Nanobody variants against an actinomycete ribonuclease P protein

A surface that mixes arginines with small nonpolar residues poses two problems at once. A binder must cover the valines, leucines and prolines closely enough to exclude water, while leaving nearby charges either solvated or paired. The protein component of ribonuclease P from Actinomycetes presents such a site, spread over strands, loops and helices.

The target sequence is: MLPTENRLRRREDFATAVRRGRRAGRPLLVVHLRSGDTDPHVTGETVPPPRAGFVVSKAVGGAVVRTAVKRRLRHLVRDRLAQLPPGSLVVVRALPGAGDADHAQLARDLDAALQRLLGGGAR

The starting nanobody is: QLQLVESGGGLVQAGGSLRLSCTASGSAYYMGWFRQGPGKEREFVAVIMVDGGATVYVDSVKGRFTISRDNAKNTLYLQMNSLKSEDTAVYYCAASPEYPGPDSEYWGKGTRVTVSS

A model of the two together, with the target as the first chain:
């Protein structure tokens, strides 16, 4: 689903995005964005691609529902990777309504959250 | 550490109305209502974002239930109109703190709503 180089895996990176990043809340999901350092002098020669992680709590539903929601969110983010800043950490957290939402509803909320985070402060 | 206290449940005839309240002891990022009917799993009913007041409802309650919040009192409401027997459940208030970790929702003890036919 999501390319390996775009997967957020480390617990510390999840915590960094959630606690030190900016966030945008929508009715079905929250996006946390921690901008990376894009200056080559600070990060060396190569800035890593954006990495995304997903959190779906038990408030969303049972295991089958949570797996389906996580898969949908991975797909939606994959199609939007070009919008994400290099070196960034992105965490998408599903809210309770996501279990009953269709693809279009999740996409609208994801796009609105990304527009706020990328248009408001990240130029 | 976030304390949630529900009230307002009771017995009501079908077609009637009931208003549930939930008072939170601290700041929340979102608050919502869930319900668990006899022999069923807990299901989402409605959520409201504390910032901006955006709301989401499960389809079965749209047009009948209204979620709202008094920010000054840190109190969540659920106005339930045109009640049906299938709305019979224990209703739970839930909230996520402003700085949540994974699975950070807090839950109230629940308030029982019984809709008689």
């Amino acid at each position: 689903m999501l390319p390996t180089e775009n997967r957020l895996r480390r617990r510390e990176d999840f915590a960094t995005a959630v606690r030190r990043g900016r966030r945008a809340g929508r009715p079905l999901l929250v996006v946390h964005l921690r901008s990376g350092d894009t200056d080559p002098h600070v990060t060396g020669e190569t800035v890593p691609p954006p990495r995304a992680g997903f959190v779906v709590s038990k408030a969303v539903g049972g295991a089958v529902v949570r797996t389906a929601v996580k898969r949908r969110l991975r797909h939606l983010v994959r199609d939007r990777l070009a919008q994400l800043p290099p070196g960034s950490l992105v965490v998408v957290r599903a809210l309770p309504g996501a279990g009953d939402a269709d693809h279009a509803q999740l996409a609208r909320d994801l796009d609105a959250a990304l527009q706020r985070l990328l248009g408001g402060g990240a130029r | 550490q976030l304390q949630l206290v529900e009230s307002g449940g009771g017995l009501v005839q079908a077609g009637g109305s009931l208003r549930l309240s939930c008072t939170a002891s601290g700041s929340a990022y979102y608050m919502g209502w869930f319900r668990q009917g006899p022999g069923k799993e807990r299901e989402f009913v409605a959520v409201i974002m504390v910032d901006g007041g955006a709301t989401v409802y499960v389809d079965s309650v749209k047009g009948r239930f209204t979620i709202s919040r008094d920010n000054a009192k840190n109190t969540l409401y659920l106005q339930m109109n045109s009640l049906k027997s299938e709305d019979t459940a224990v209703y739970y208030c839930a909230a996520s703190p402003e700085y949540p970790g994974p699975d950070s929702e807090y839950w109230g003890k629940g308030t029982r709503v019984t809709v008689s036919s």

Residues are numbered sequentially along each chain, without an antibody numbering scheme. Every structure here is a prediction, and every binding outcome is inferred from those structures rather than measured. Each design is made from the current lead, the best variant so far, and compared with it. Changes always refer to the binder.

The first design makes the change S96Y at the start of CDR3, the third of the nanobody's binding loops. The starting nanobody cannot be placed reliably on the target, so the contacts of its residues are unknown. Predicted affinity is lower with tyrosine. The variant has no dependable placement either, leaving the loss without a structural explanation.

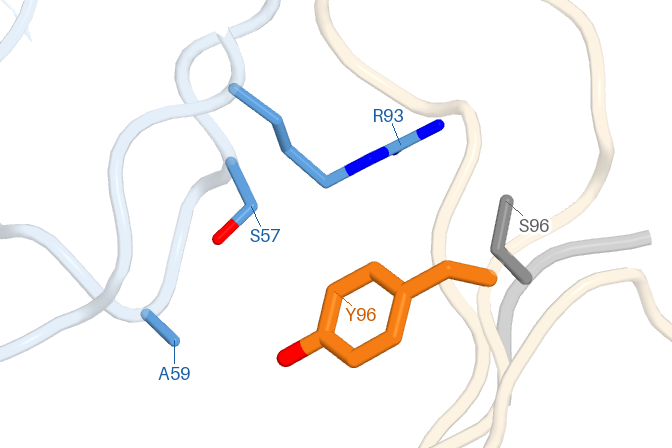
S96Y is shown near target S57, A59 and R93, with the old binder overlaid on the new pose, the old side chain gray, the new one orange and target residues blue. Each close-up shows one of several predicted models, with close polar atoms joined by dashes; the text follows the consensus of the predictions, so the two can differ.

The next design, Y29N/S96Y/D103R, combines that tyrosine with a small amide in place of a CDR1 ring and a charge reversal in CDR3. It ranks worse than the start. Its binding geometry is uncertain, and the effects of the three changes cannot be separated.

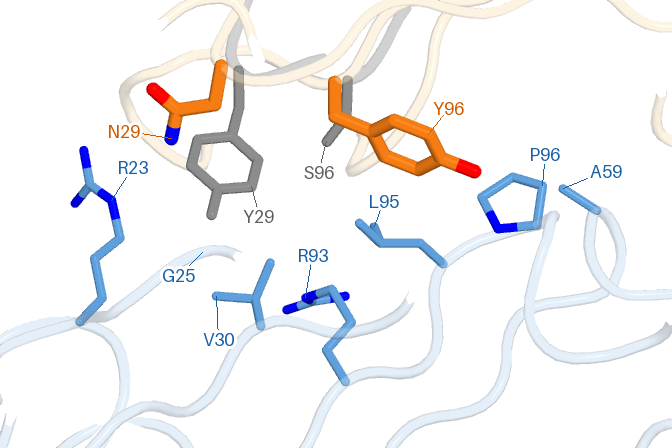
Y29N and S96Y are shown with target residues including R23, V30, R93 and L95.

Y29F/Y30F/Y99F removes the hydroxyl from two tyrosines in CDR1 and one in CDR3, keeping their rings. This is predicted to weaken binding. One or more of the hydroxyls may be useful, but without a trustworthy complex no hydrogen-bond partner can be identified.

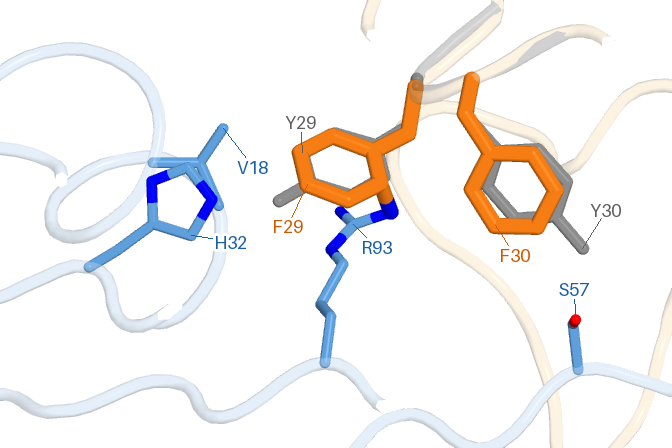
Y29F and Y30F appear in an overlay near target V18, H32, S57 and R93.

P100E replaces a rigid proline in the middle of CDR3 with a flexible, acidic residue. The design ranks about the same, and the start remains the current lead. The placement is still unresolved, so an extra negative charge here does not appear sufficient to settle the binder on this arginine-rich protein.

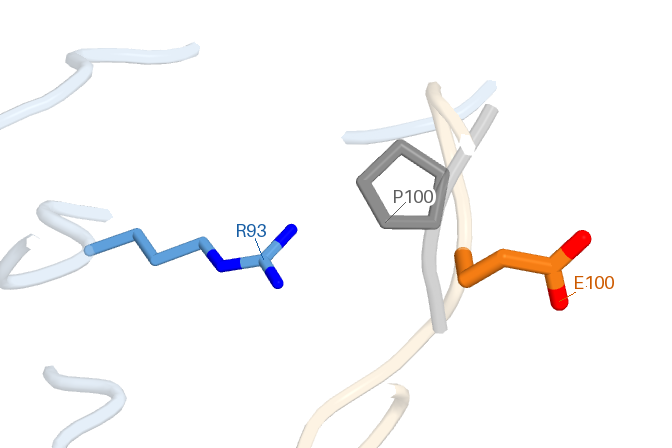
P100E is shown beside target R93.

Y29G removes the side chain at binder position 29 altogether. Predicted affinity decreases. Glycine offers less surface to bury and makes a loop more flexible, either of which could be costly, although the model is too uncertain to show a cause.

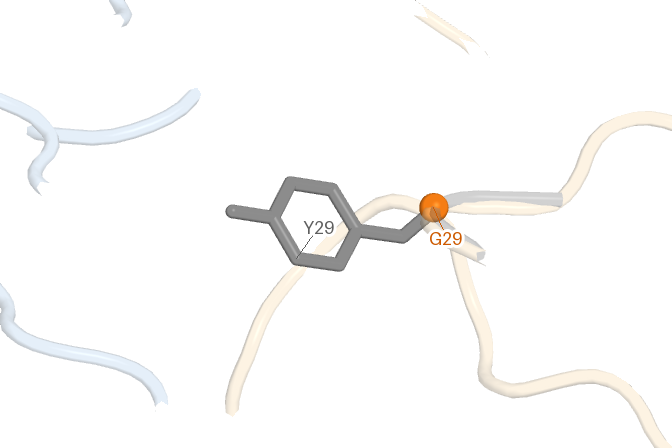
Y29G appears in an overlay, with no target residue close enough to be drawn.

Y29N/M49Y takes a ring out of CDR1 and puts one into CDR2, in place of a methionine. The pair ranks worse and yields no reliable complex. Every design so far that replaces binder Y29 has lost ground, which suggests that this tyrosine contributes something.

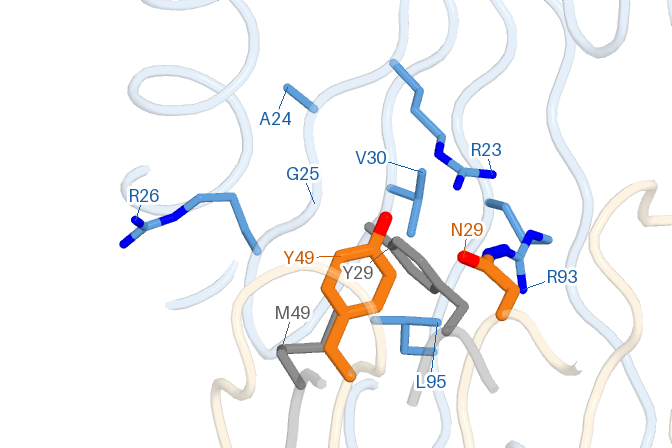
Y29N and M49Y are shown with target residues including R23, G25, R26, V30 and L95.

E105K turns an acid near the end of CDR3 into a base. Predicted affinity is lower, and the starting sequence is kept. No contacts can be assigned, but repulsion from the positively charged target is a plausible reason.

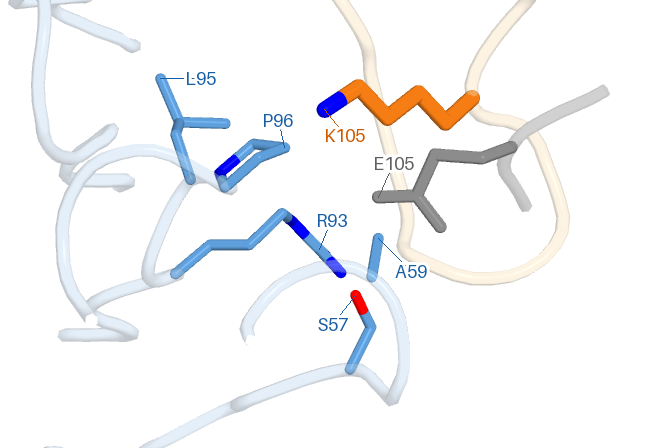
E105K is shown near target S57, A59, R93, L95 and P96.

M49V/P100A shortens the CDR2 methionine to a branched valine and replaces the CDR3 proline with alanine. The design ranks better and becomes the current lead, so both changes carry forward. The binder now takes a well-defined position, in which V49 lightly brushes target R26, P27 and L95, and A100 just reaches target V18 on a helix. Such slight contacts hardly explain the gain. Valine may fit more easily, or losing the proline may let CDR3 adjust, but neither change is tested alone.

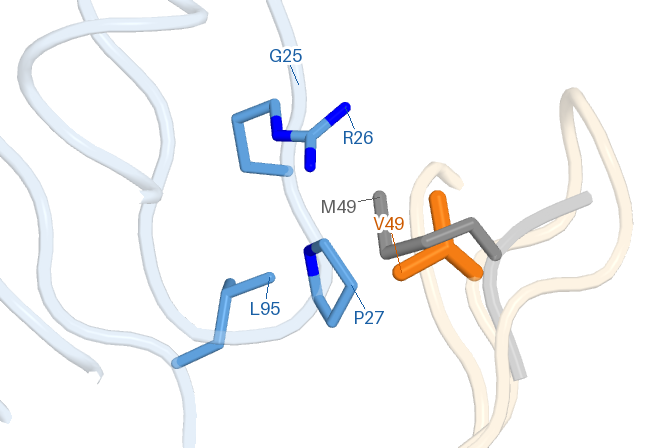
M49V is shown beside target G25, R26, P27 and L95.

S96K alters a serine that, in the new lead, donates or accepts a hydrogen bond with target R93 on a strand. Predicted affinity is far lower, and the binder loses its defined position. Lysine would put a long, positive side chain next to the arginine. Since neutral tyrosine also fares poorly here, bulk may matter as well as charge.

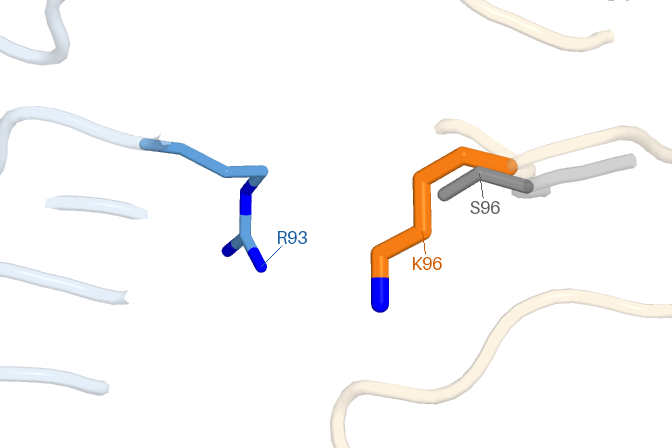
S96K is shown beside target R93.

E105R replaces a glutamate that hydrogen-bonds to target S57 and rests against target A59. The design ranks far worse, with no reliable placement. As with lysine earlier, a positive charge here is probably unwelcome, and arginine cannot accept a hydrogen bond as a carboxylate does.

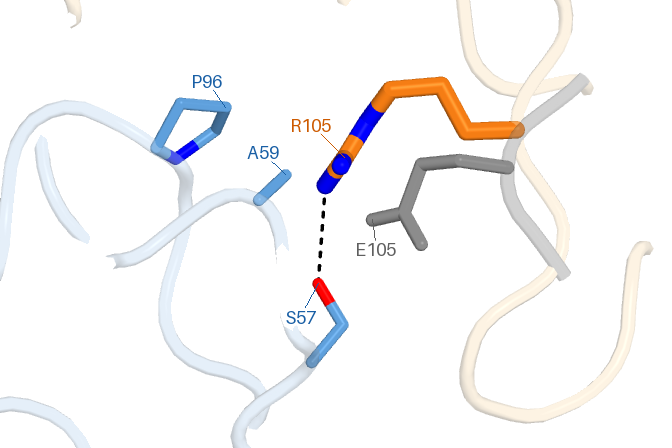
E105R is shown near target S57, A59 and P96.

E105F exchanges the same glutamate, with its contacts to target S57 and A59, for an uncharged ring. This is predicted to weaken binding greatly, and the complex again becomes uncertain. Added positive charge therefore cannot be the whole explanation at this position. All three replacements remove the carboxylate, so its charge or its hydrogen bonding is the likelier common factor.

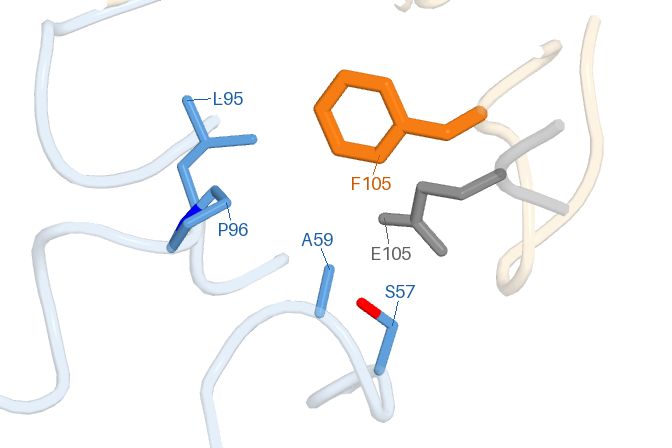
E105F is shown near target S57, A59, L95 and P96.

Y29Q changes a tyrosine that lies against target R23 and V30 on the strands and L95 in a loop. Predicted affinity decreases sharply, and no dependable contacts remain. A broad ring can cover valine, leucine and the hydrocarbon portion of an arginine, whereas a flexible amide does so poorly. That reading also fits the earlier results with glycine and asparagine.

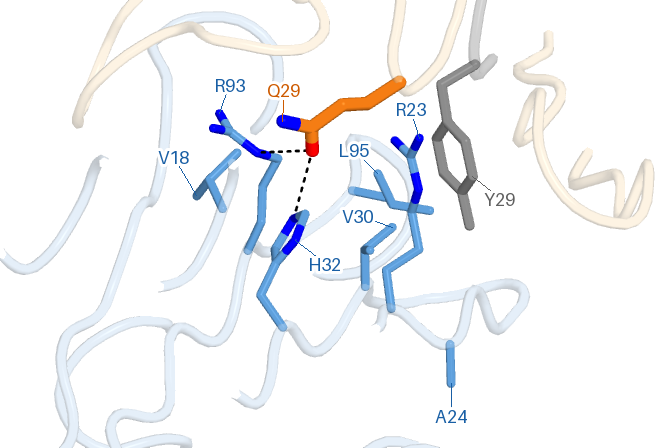
Y29Q is shown among target residues including R23, V30, H32 and L95.

Y30E puts an acid in place of the neighboring tyrosine, which covers target L95 and P96. The design ranks far worse and cannot be positioned with confidence. The likely cost is that of stripping water from a carboxylate beside a nonpolar loop. A target's overall positive charge does not make every patch suitable for an acid.

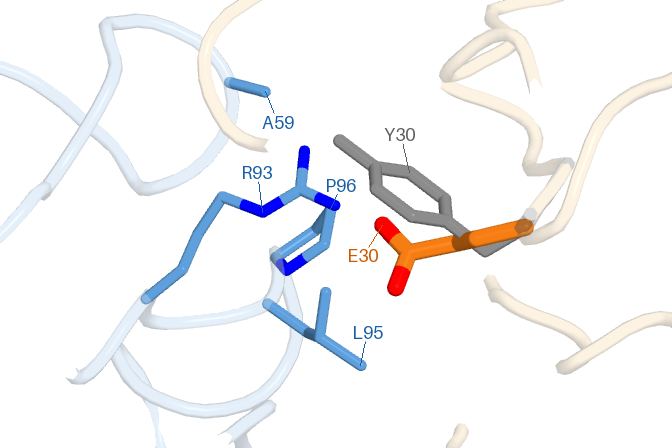
Y30E is overlaid on the earlier pose near target A59, R93, L95 and P96.

V56A/D103N trims a valine just beyond CDR2, which touches target P27 and L28, and neutralizes an aspartate that only grazes target K58. Predicted affinity is lower. Binder A56 still meets target P27 but no longer reaches L28, while N103 keeps the glancing contact with target K58. Binder V47 also loses its contact with target P96. Reduced nonpolar packing is a reasonable explanation, though the lost charge may contribute.

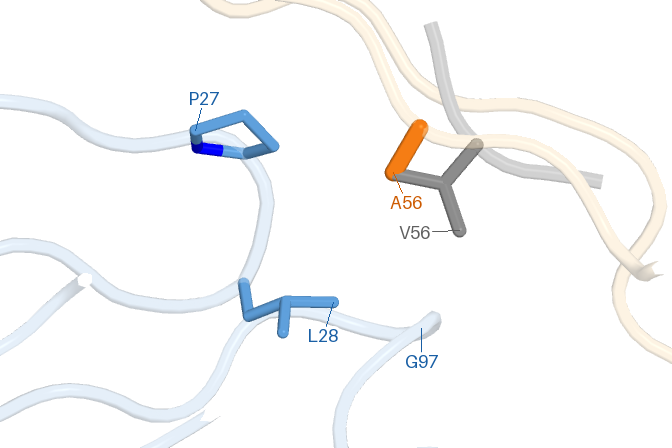
V56A is shown beside target P27, L28 and G97.

Y30T/E98R/Y99H replaces the tyrosine over target L95 and P96, together with two CDR3 residues that lightly touch target R23 and R19, respectively. Predicted affinity is much lower, and the binding geometry is unresolved. Threonine may cover too little of the loop, and the new arginine may repel target R23, but their shares of the loss are unknown.

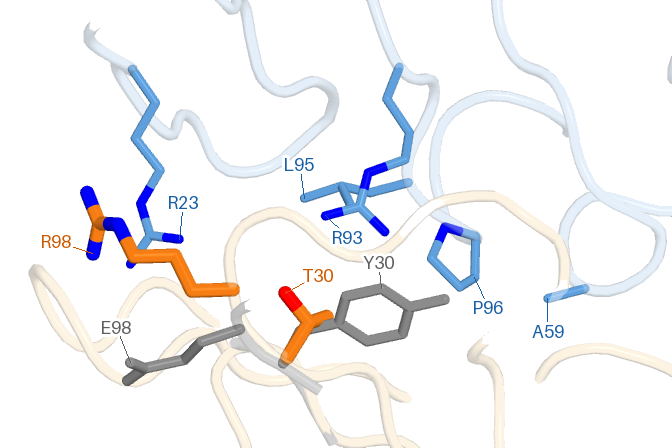
Y30T and E98R are overlaid on the earlier pose near target R23, A59, R93, L95 and P96.

Y30M/V56Y/E98P alters three parts of the interface: binder Y30 on target L95 and P96, V56 on target P27 and L28, and E98 at the edge of target R23. The combination ranks far worse and has no settled placement. Possible causes include a poorer fit at position 30, crowding at 56 and a CDR3 backbone constrained by proline.

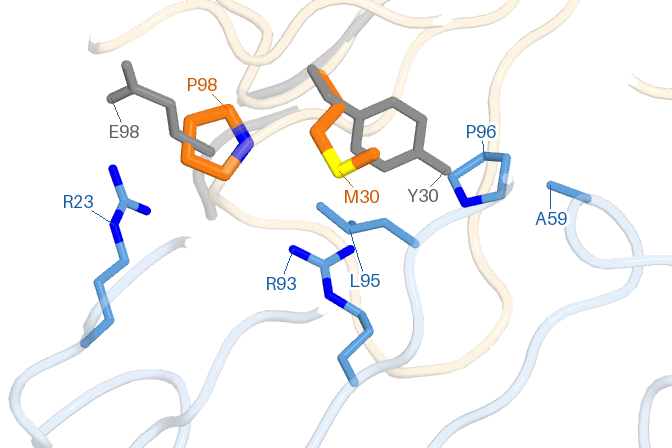
Y30M and E98P are overlaid on the earlier pose near target R23, A59, R93, L95 and P96.

Y29W/Y30R/A100L enlarges the ring that meets target R23, V30 and L95, replaces the tyrosine on target L95 and P96 with arginine, and lengthens the alanine that just reaches target V18. Predicted affinity increases greatly, and this design becomes the current lead with all three changes. Binder W29 lies against target G25, V30 and L95. Binder R30 keeps contact with target L95 and forms hydrogen bonds to the backbone of target P27 and P96, while L100 sits against target V18.

The whole binder also shifts. Its F44 gains contact with target D100, its V47 with target P27 and its V49 with target R26, while F34 leaves target A59 and both F44 and V47 leave target P96. No single change can take the credit, but each makes chemical sense. Glycine leaves room on a strand for a wide indole ring, and leucine matches a nonpolar valine. Arginine can lay its stem against leucine while donating hydrogen bonds to backbone carbonyls, which may explain why a positive residue is accommodated here.

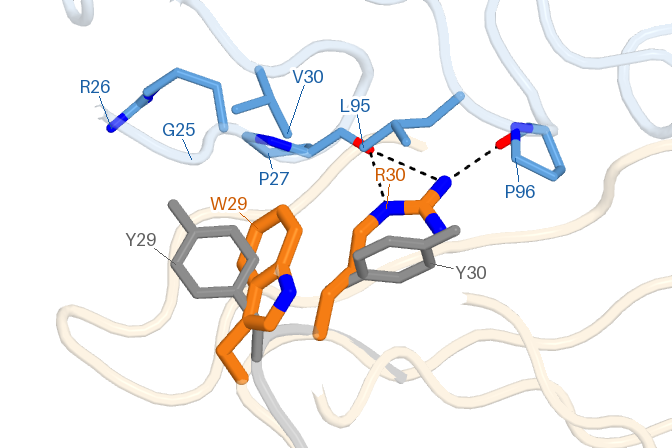
Y29W and Y30R appear in an overlay with target G25, R26, P27, V30, L95 and P96.

L100Y exchanges the leucine resting on target V18 for an aromatic residue. Predicted affinity is higher, and the tyrosine is carried into the current lead. It retains the contact with target V18 and adds one with target H32 on a strand. Because this change is made alone, the gain belongs to it, probably because the longer, flatter side chain spans both residues.

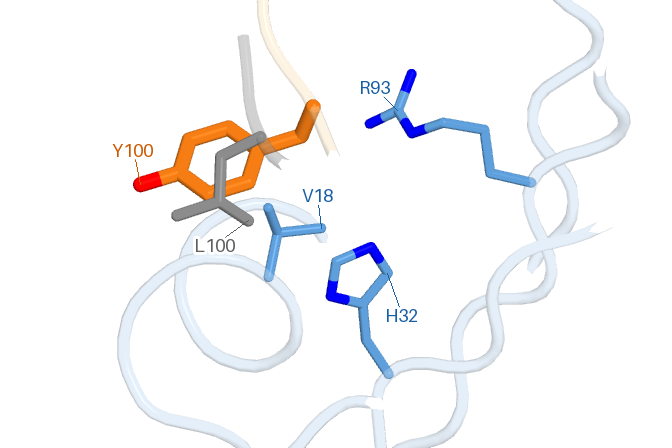
L100Y is shown with target V18, H32 and R93.

W29F/R30M shrinks the ring that now covers target G25, R26, V30 and L95, and replaces the arginine that touches target L95 and bonds to the backbone of target P27 and P96. The design ranks far worse, loses its reliable placement and is not kept. Phenylalanine covers less area than tryptophan, and methionine resembles the stem of arginine without its hydrogen-bond donors. Either loss, or both, could be responsible.

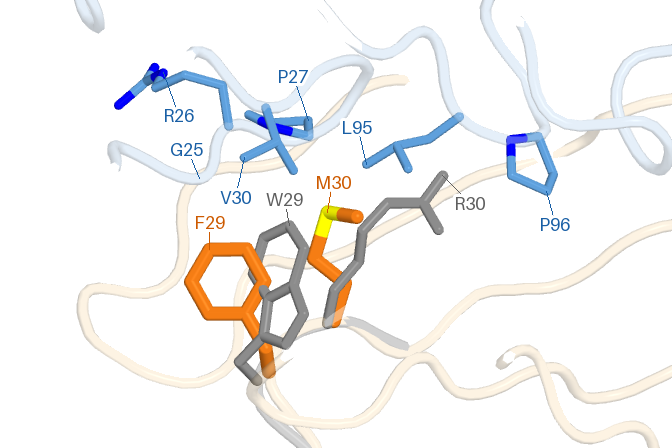
W29F and R30M are overlaid on the earlier pose with target G25, R26, P27, V30, L95 and P96.

The best design overall carries Y29W/Y30R/M49V/P100Y relative to the start. It ranks far better than the starting nanobody, and its interface is predicted with confidence.

Its sequence is: QLQLVESGGGLVQAGGSLRLSCTASGSAWRMGWFRQGPGKEREFVAVIVVDGGATVYVDSVKGRFTISRDNAKNTLYLQMNSLKSEDTAVYYCAASPEYYGPDSEYWGKGTRVTVSS

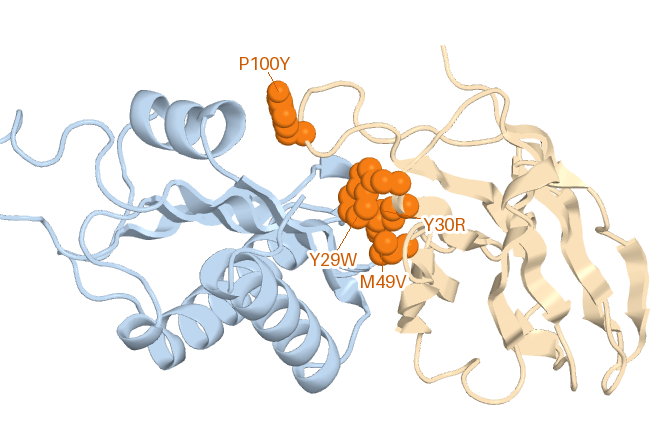
The whole final complex is shown with the target pale blue, the binder pale orange and the side chains that differ from the start as orange spheres.

Against this target, the predictions favor broad rings over the strands and hydrogen bonds to the backbone of the loops. Binder position 29 does best with tryptophan across target G25, R26, V30 and L95, paired with an arginine at 30 that bridges target P27 and P96. Position 100 favors a tyrosine reaching target V18 and H32, while binder Y99 covers target R23, G25 and V30. Compact nonpolar residues suit the area around target P27, where binder V47, V49, A54 and V56 gather. Binder F34, F44 and W107 add aromatic packing along target P96, G97 and D100, with a backbone hydrogen bond from F44 to target D100.

The predictions also favor keeping a small serine at binder position 96 and glutamate at 105, although both are tested only before the binder shifts, and E105 ends up against target P96. They disfavor bulky residues at 96, basic or aromatic residues at 105, glycine or amides at 29, and an acid at 30. Designs that shrink or enlarge V56 also rank worse, though always alongside other changes. Binder D59 remains close to the like-charged target D102, a possible repulsion that no design tests. Charge appears to help where it has a specific local partner, and the target's net charge alone is a poor guide to where it belongs.